Biochemist: The target is a bacterial nucleotidyltransferase domain-containing protein: MDQAAAINLARQYKSCVQRLIEDAELIMFGSFAKGSFTDDSDIDIAIIVAEMQGDYFDIVPKLWELRGEIDSRIEPVMIEKNFDPSGFLAEVERTGIRI

The starting binder is an antibody Fv, numbered sequentially along each chain: VH: QVQLQQSGPELVKPGASVKISCKASGYTFTIYAMNWVKQRPGQGLEWIGRIIPNSGDTNYSEKFKGKATLTADKSSSTAYMHLSSLTSVDSAVYFCARGKGPRGFGQPLDYWGQGTSVTVSS VL: DILLTQSPAILSVSPGERVSLSCRASQSVSSYLHWYQQRTNGSPRPLIKYAKFLASGIPSRFSGSGSGTDFTLNINSVESEDIADYFCQQSYSTPLTFGAGTKLELK

A model of the two together, with the target as the first chain:
């Protein structure tokens, strides 16, 4: 699978995620975004929300369930837009591919 | 490829201290939590704590407060664990392990170092 | 602290057998329960993430199920390379905790 195919899968996943989190922004990051992927690489997707809607611990498992409609290599990471103490959001915005 | 390369085995006397290193490569070191895990035969795996290298934020298991100190060197992409006042119960294999994502919990540990054996003997 | 109790402690099997390993949490961890495999002298490696999602590179003979407090790891046809220790781990709250493990061995 190449980067273009990963982007297409990420776009399909975005449609599923937006049924759950209407205004979610998605950025593909990691090896597929950098072009350093292998056949065993995950499709890493940051799901950016303005603020947490509902219980965080209820939402993350649902994001993992939704990947089953698309591709099992998708690995979601949920990020709150205004809470980035590790700099994770800043890094994926800088190096990732917005979907 | 993500790799976590730990420092070599340590043989030390009771009362001594050790500092174990975990050098990361293949990803942006500063933004993923680095966890430390102790394994003794028959005792299983025990979480020691974690550090977020970018901020220096740490969180420790209560059992290891005062025993372990976690630090990180962003310029060398290396996490460290200092263990103080060693006794025989500190003899174990110690692993570093990466948490995938911005939080210090809620994620599995997706990449592990090879382990560092610490033996405390008189 | 959330206690994870794994059973059995040791499971002896022949190649080709179907096995189930249990992990019970002292309180709900939702789906925040992960499984790791550790071969002799090796490091733990992720096997199952979030109760049921296969980690990258793990054969489809492995599967996981459960939520809340009761979790199961299944191997539908054991192979000799599956001889290892298996640990569950919760990430729902700190401190992160592990089960004591199940040792899978050949008869």
């Amino acid at each position: 699978m190449d980067q273009a195919a990963a982007i297409n899968l990420a776009r399909q996943y975005k449609s599923c995620v937006q049924r759950l989190i209407e205004d979610a922004e998605l950025i593909m990051f990691g090896s597929f975004a950098k072009g350093s992927f292998t056949d065993d690489s995950d499709i890493d997707i940051a799901i950016i929300v303005a603020e947490m809607q509902g219980d965080y611990f209820d939402i993350v498992p649902k994001l993992w369930e939704l990947r089953g409609e698309i591709d099992s290599r998708i690995e979601p990471v949920m990020i709150e837009k205004n809470f980035d103490p590790s700099g994770f959001l800043a890094e994926v915005e800088r190096t990732g591919i917005r979907i | 490829q993500v790799q976590l390369q730990q420092s070599g085995p340590e043989l030390v006397k009771p009362g001594a201290s050790v500092k174990i290193s975990c050098k990361a490569s293949g990803y942006t070191f500063t933004i993923y939590a680095m966890n430390w895990v102790k394994q003794r035969p028959g005792q299983g795996l025990e979480w020691i704590g974690r550090i977020i290298p970018n901020s220096g934020d740490t969180n420790y298991s209560e059992k290891f407060k005062g025993k372990a100190t976690l630090t990180a060197d962003k310029s060398s992409s290396t996490a460290y664990m200092h263990l103080s006042s060693l006794t025989s119960v500190d003899s174990a294999v110690y692993f570093c392990a990466r948490g995938k994502g911005p939080r210090g919990f809620g994620q599995p540990l997706d990449y592990w170092g090879q382990g560092t054996s610490v033996t405390v003997s008189s | 602290d959330i206690l994870l109790t794994q059973s059995p402690a040791i499971l002896s099997v022949s190649p080709g057998e179907r096995v189930s390993l249990s992990c019970r949490a002292s309180q709900s961890v939702s789906s925040y329960l992960h499984w790791y495999q550790q071969r002799t002298n090796g490091s733990p490696r992720p096997l199952i993430k979030y109760a049921k999602f296969l980690a990258s590179g793990i054969p489809s003979r492995f599967s996981g199920s459960g939520s809340g407090t009761d979790f199961t790891l299944n191997i539908n046809s054991v192979e000799s390379e599956d001889i290892a220790d298996y640990f569950c781990q919760q990430s729902y709250s700190t401190p992160l905790t592990f089960g004591a493990g199940t040792k899978l061995e050949l008869k």

What does the site look like?

Structural biologist: The light chain covers a helical face bearing target Phe57, Pro61 and Trp64, while the heavy chain meets target Ser86, Phe88 and Glu91. Binder lysines pair with target Asp44, Glu65 and Glu75. All structures and binding effects here are computed predictions, not measurements.

Biochemist: What happens with heavy-chain I31K + light-chain S30L?

Structural biologist: Computed binding goes down sharply. In CDR-H1, heavy-chain Ile31 rests against target Gly87, Phe88 and Glu91, while light-chain Ser30 in CDR-L1 grazes target Phe57. The variant cannot be placed reliably, so a penalty for putting charge beside target Phe88 is only a guess.

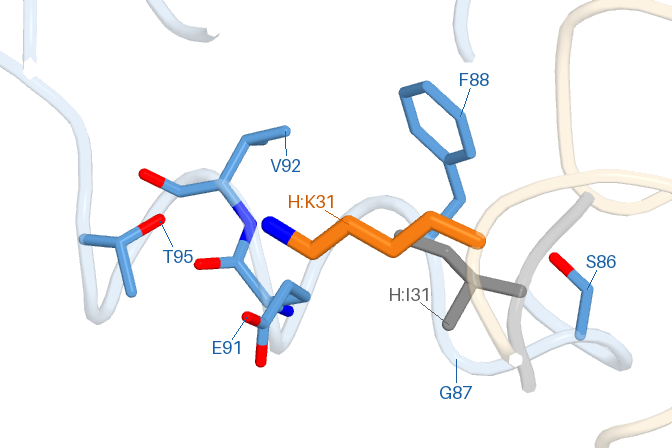
Heavy-chain I31K is overlaid on the earlier pose near target Phe88 and Glu91, with the old side chain gray, the new orange and target residues blue. The close-ups each come from a single predicted structure, whose polar contacts are dashed; the text follows the consensus of the predictions, so the two can differ.

Biochemist: And heavy-chain G101K, in CDR-H3?

Structural biologist: It is a much poorer predicted binder. Glycine skims target Val77 and Phe88, and lysine lies against that valine. The contacts don't explain the drop; perhaps the loop needs glycine's small size or flexibility.

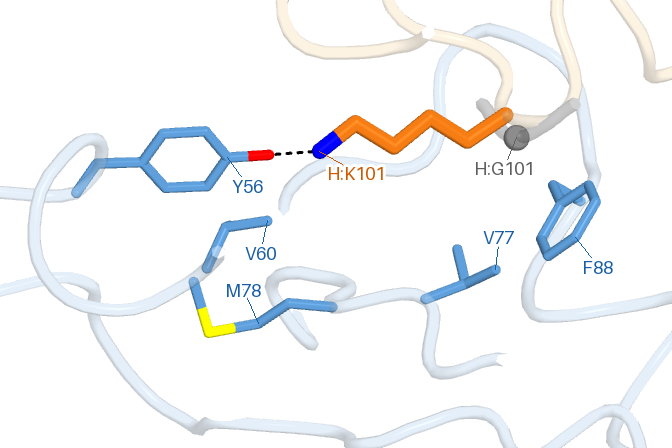
Heavy-chain G101K is shown with target Val77 and Phe88.

Biochemist: What about heavy-chain R103S, in the same loop?

Structural biologist: Computed binding holds about level. Arginine leans on target Tyr56, whereas serine finds no stable partner, suggesting that arginine contributes little.

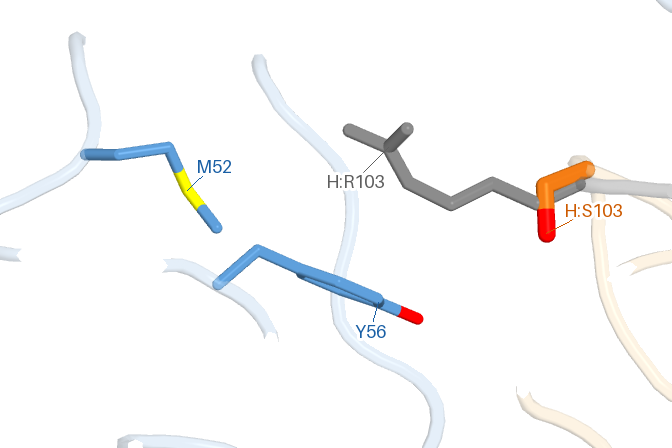
Heavy-chain R103S appears with target Met52 and Tyr56.

Biochemist: How does heavy-chain N54F + light-chain Y50K fare?

Structural biologist: Computed binding goes down steeply. The edits remove a CDR-H2 asparagine that hydrogen-bonds to the target's Ser86 backbone and a CDR-L2 ring that covers target Val60 and Trp64. With no dependable model of this complex, neither edit can be singled out.

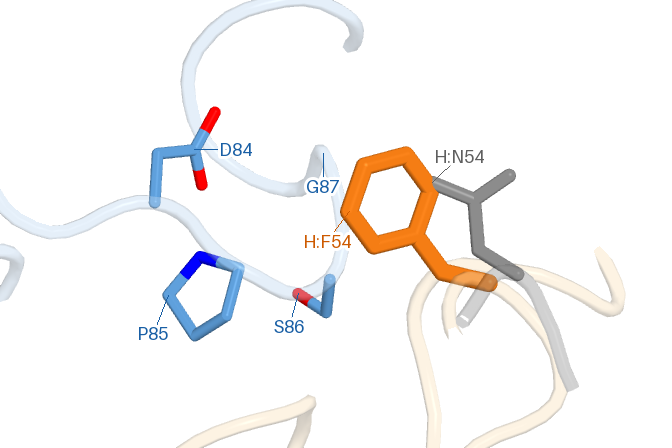
Heavy-chain N54F is overlaid on the earlier pose near target Pro85 and Ser86.

Biochemist: And heavy-chain P102R + light-chain S56T?

Structural biologist: That variant is a poorer predicted binder. In CDR-H3, arginine trades proline's contact with target Phe88 for target Ile79 and a hydrogen bond to the target's Met78 backbone. In CDR-L2, threonine keeps serine's bond to target Asp42, so losing proline seems the likelier cause.

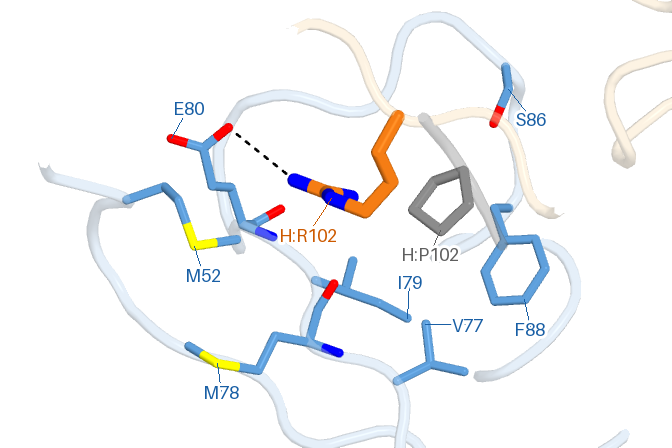
Heavy-chain P102R is shown with target Met78, Ile79 and Phe88.

Biochemist: What does heavy-chain R103Y do?

Structural biologist: Computed binding goes up, and this becomes the baseline. Where arginine met target Tyr56, tyrosine nestles against target Ile79, Phe83 and Pro85 and hydrogen-bonds to the backbone of target Glu80 and Phe83. A ring tipped with a hydroxyl seems suited to this nonpolar patch edged with backbone groups. The backbone of heavy-chain Pro102 also gains a bond to target Ser86.

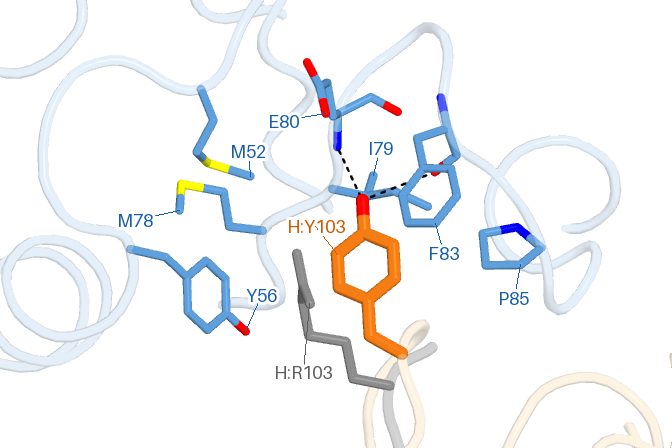
Heavy-chain R103Y appears with target Ile79, Glu80, Phe83 and Pro85.

Biochemist: What about heavy-chain P102G?

Structural biologist: It makes a far poorer predicted binder. Proline now fits against target Val77, Ile79 and Phe88, while glycine merely brushes target Ser86, without the hydrogen bond. Both nonpolar contact and loop stiffness probably suffer.

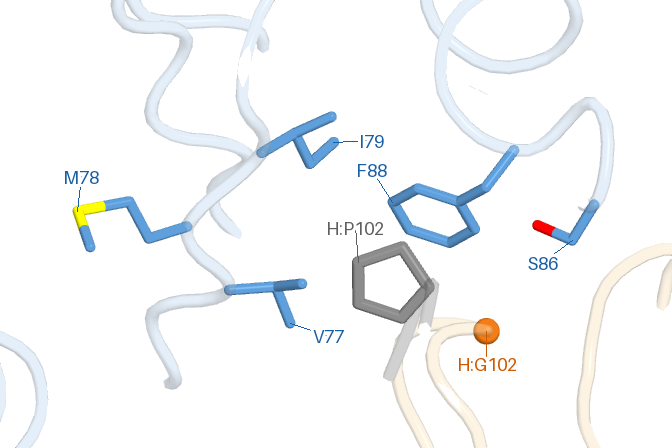
Heavy-chain P102G is shown with target Val77, Ile79 and Phe88.

Biochemist: And heavy-chain F105N + light-chain Y32F?

Structural biologist: This is a better predicted binder, and both edits join the baseline. In CDR-H3, asparagine gives up most of phenylalanine's contact with target Tyr56 and Phe57. In CDR-L1, removing the hydroxyl ends hydrogen bonding to those residues' backbone, but the ring extends its contact from target Phe57 and Pro61 to Tyr56 and Val60 too. Light-chain Ser30 now bonds to the target's Phe57 backbone. A snugger ring may explain the gain, though neither edit is isolated.

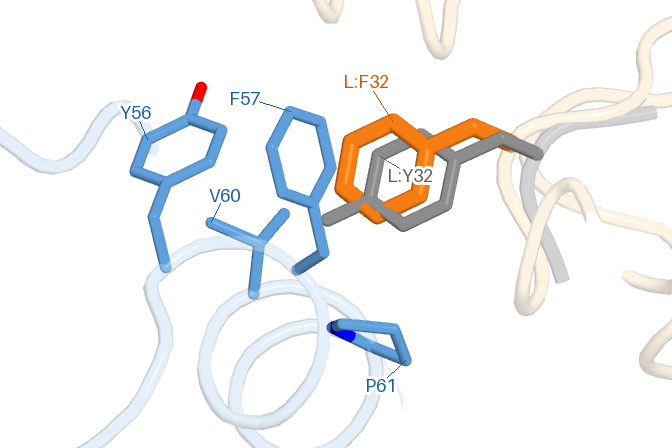
Light-chain Y32F appears with target Tyr56, Phe57, Val60 and Pro61.

Biochemist: How does heavy-chain P102G behave on this baseline?

Structural biologist: Computed binding goes down. Glycine only skims target Ser86 and Phe88, and heavy-chain Tyr103 loses touch with target Tyr56 and Ile79. Proline may therefore help position its neighbor.

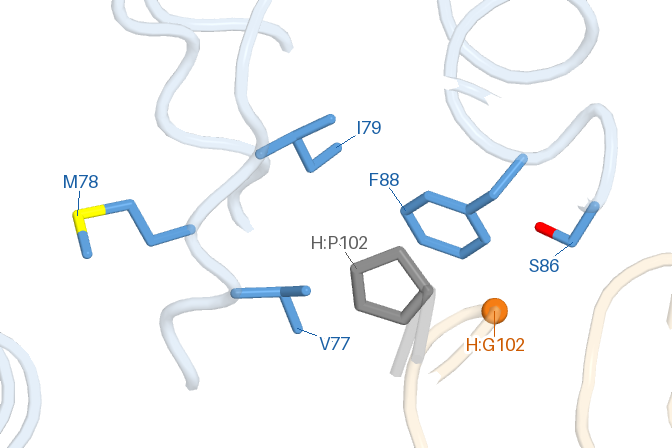
Heavy-chain P102G is drawn with target Ile79, Ser86 and Phe88.

Biochemist: What of heavy-chain Y103W + light-chain L54I?

Structural biologist: The result is a poorer predicted binder. Tryptophan keeps target Phe83 and Pro85 but loses Tyr56, Ile79 and the Glu80 backbone bond, perhaps because it is bulkier and lacks the hydroxyl. In CDR-L2, leucine and isoleucine alike scarcely reach target Arg67.

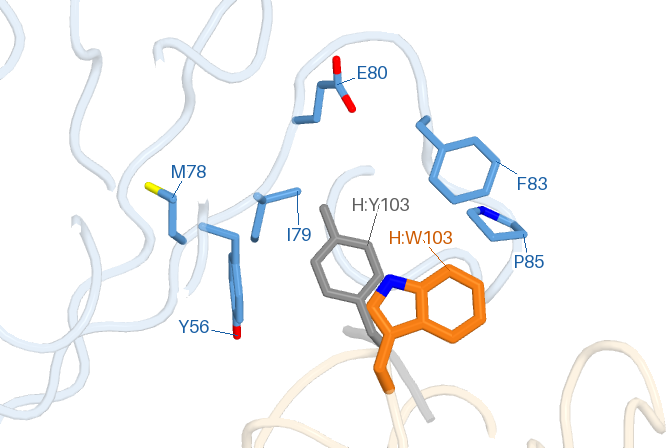
Heavy-chain Y103W is shown with target Ile79, Glu80, Phe83 and Pro85.

Biochemist: And heavy-chain G106K, in CDR-H3?

Structural biologist: Computed binding is essentially unchanged, so the baseline stays. Glycine hardly reaches target Tyr56, while lysine lies along it and target Phe57. Light-chain hydrogen bonds to target Arg67 and Asp42 also appear, so added contacts need not mean improvement.

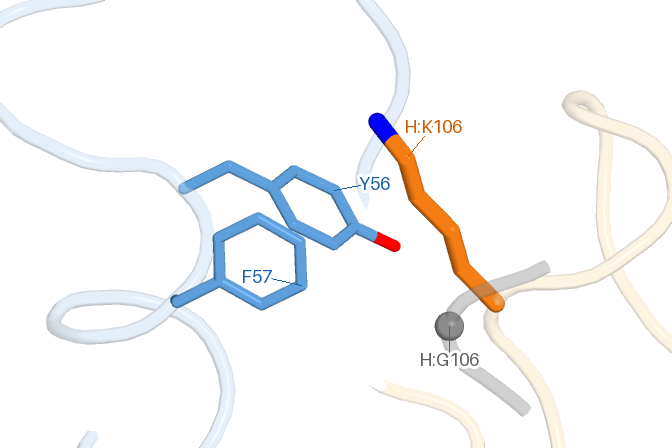
Heavy-chain G106K appears with target Tyr56 and Phe57.

Biochemist: How about heavy-chain Y103V + light-chain F32W?

Structural biologist: With that pair, computed binding goes down. Tryptophan retains phenylalanine's partners and adds a bond to the target's Phe57 backbone. Valine keeps none of tyrosine's contacts, so its short reach is the more plausible cause.

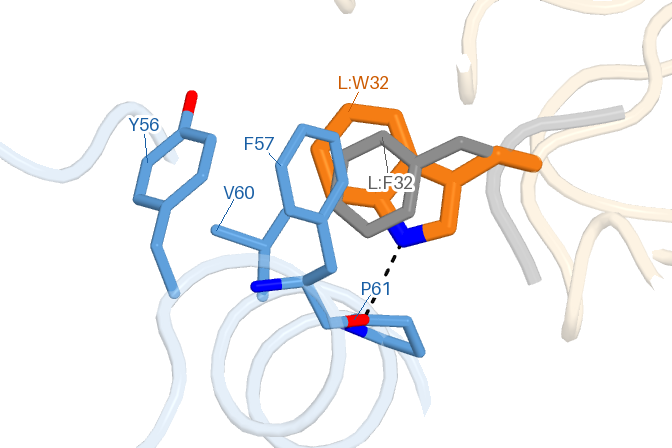
Light-chain F32W is shown with target Tyr56, Phe57, Val60 and Pro61.

Biochemist: What does heavy-chain I31L do?

Structural biologist: It gives a poorer predicted binder. Leucine still meets target Phe88 and Glu91, but contact with target Gly87 and a backbone bond to target Ser86 disappear. Heavy-chain Thr28 loses its bond to target Glu91, and heavy-chain Tyr32 leaves target Phe88. Side-chain branching apparently matters here.

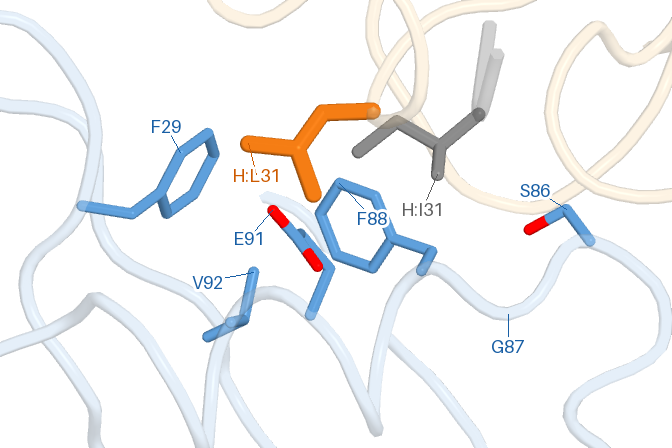
Heavy-chain I31L appears with target Ser86, Gly87, Phe88 and Glu91.

Biochemist: And heavy-chain I31E + light-chain F53T?

Structural biologist: Computed binding goes down a long way, and the new contacts are too uncertain to describe. Glutamate might repel target Glu91, while threonine removes a CDR-L2 ring that lay against target Trp64, Glu65 and Arg67. Either could contribute.

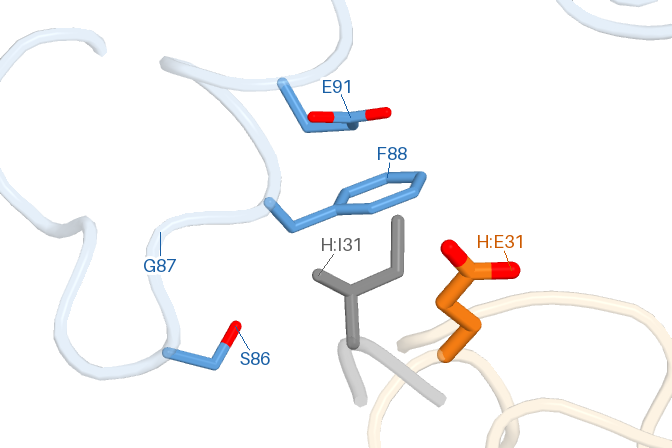
Heavy-chain I31E is drawn with target Phe88 and Glu91.

Biochemist: What about heavy-chain P102S + light-chain F53Y?

Structural biologist: The pair makes a poorer predicted binder. Serine retains target Phe88 but loses Val77, Ile79 and the Ser86 bond. Tyrosine stays on target Trp64 and Arg67 and bonds to the target's Glu65 backbone, so suspicion again falls on replacing proline.

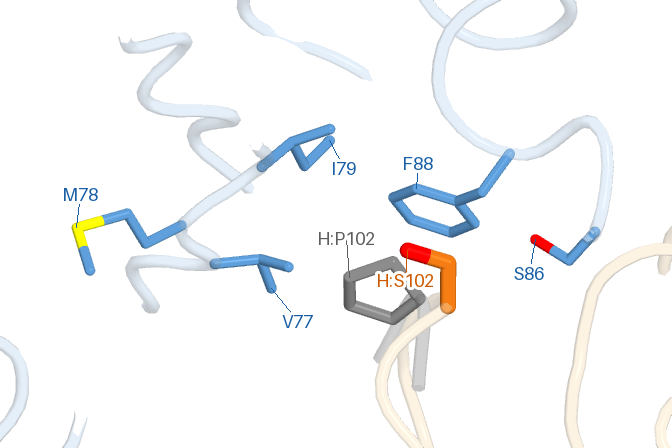
Heavy-chain P102S is shown with target Val77, Ile79 and Phe88.

Biochemist: And heavy-chain N54L?

Structural biologist: Computed binding hardly moves, and the baseline keeps asparagine. Leucine still touches target Ser86 but cannot hydrogen-bond to its backbone, so that bond looks dispensable.

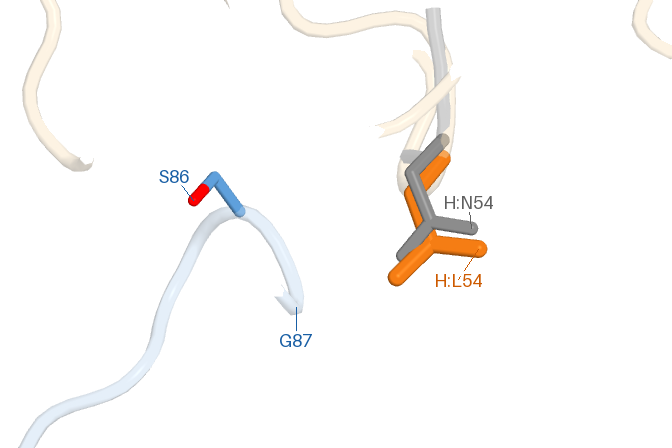
Heavy-chain N54L appears with target Ser86 and Gly87.

Biochemist: What happens with heavy-chain G106K + light-chain S30K?

Structural biologist: Computed binding goes up, and both edits enter the baseline. Heavy-chain Lys106 again lies along target Tyr56 and Phe57. Light-chain Lys30 exchanges serine's bond to the target's Phe57 backbone for salt bridges with target Asp55 and Asp58, while resting on that phenylalanine. Since heavy-chain G106K alone is neutral, the light-chain lysine probably supplies the gain, though the edits may cooperate.

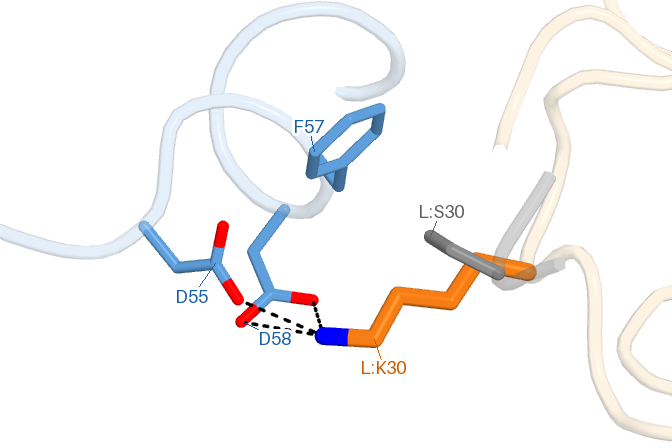
Light-chain S30K is shown with target Asp55, Phe57 and Asp58.

Biochemist: And light-chain S56D + Y92D?

Structural biologist: It is a much poorer predicted binder. Light-chain Asp56 replaces a hydrogen bond to target Asp42 with negative charge near target Asp42 and Glu75. In CDR-L3, light-chain Asp92 loses tyrosine's contact with target Phe57. Repulsion and lost aromatic contact may both matter.

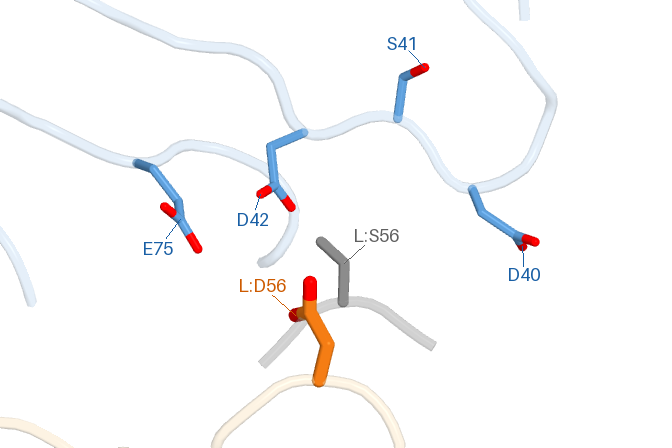
Light-chain S56D appears with target Asp40, Asp42 and Glu75.

Biochemist: Which design is best overall?

Structural biologist: The one carrying heavy-chain R103Y + F105N + G106K and light-chain S30K + Y32F. It is a far better predicted binder than the start, with a confidently modelled interface: VH: QVQLQQSGPELVKPGASVKISCKASGYTFTIYAMNWVKQRPGQGLEWIGRIIPNSGDTNYSEKFKGKATLTADKSSSTAYMHLSSLTSVDSAVYFCARGKGPYGNKQPLDYWGQGTSVTVSS VL: DILLTQSPAILSVSPGERVSLSCRASQSVKSFLHWYQQRTNGSPRPLIKYAKFLASGIPSRFSGSGSGTDFTLNINSVESEDIADYFCQQSYSTPLTFGAGTKLELK

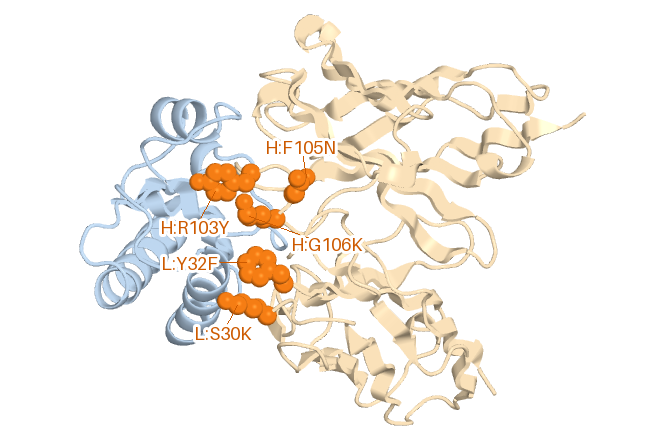
The whole final complex shows the target in pale blue, the binder in pale orange and the changed side chains as orange spheres.

Biochemist: So what does this target want from a binder?

Structural biologist: The predictions favor closely fitted nonpolar contacts bordered by positive charge. That means heavy-chain Tyr103 against target Ile79, Phe83 and Pro85, with rigid heavy-chain Pro102 and branched heavy-chain Ile31 around target Phe88. The aromatic light-chain Phe32, Tyr50, Phe53 and Tyr92 cover the target's face from Phe57 to Trp64, though their individual contributions are not isolated. Light-chain Lys30 pairs with target Asp55 and Asp58, while heavy-chain Lys100 and light-chain Lys49 and Lys52, never edited, meet other target acids.

The predictions disfavor lysine at heavy-chain position 101 and replacing heavy-chain Pro102 or Ile31. Less certainly, because the evidence comes from paired edits, they argue against valine or tryptophan at heavy-chain position 103, removing the light-chain rings, and placing acidic side chains beside the target's own.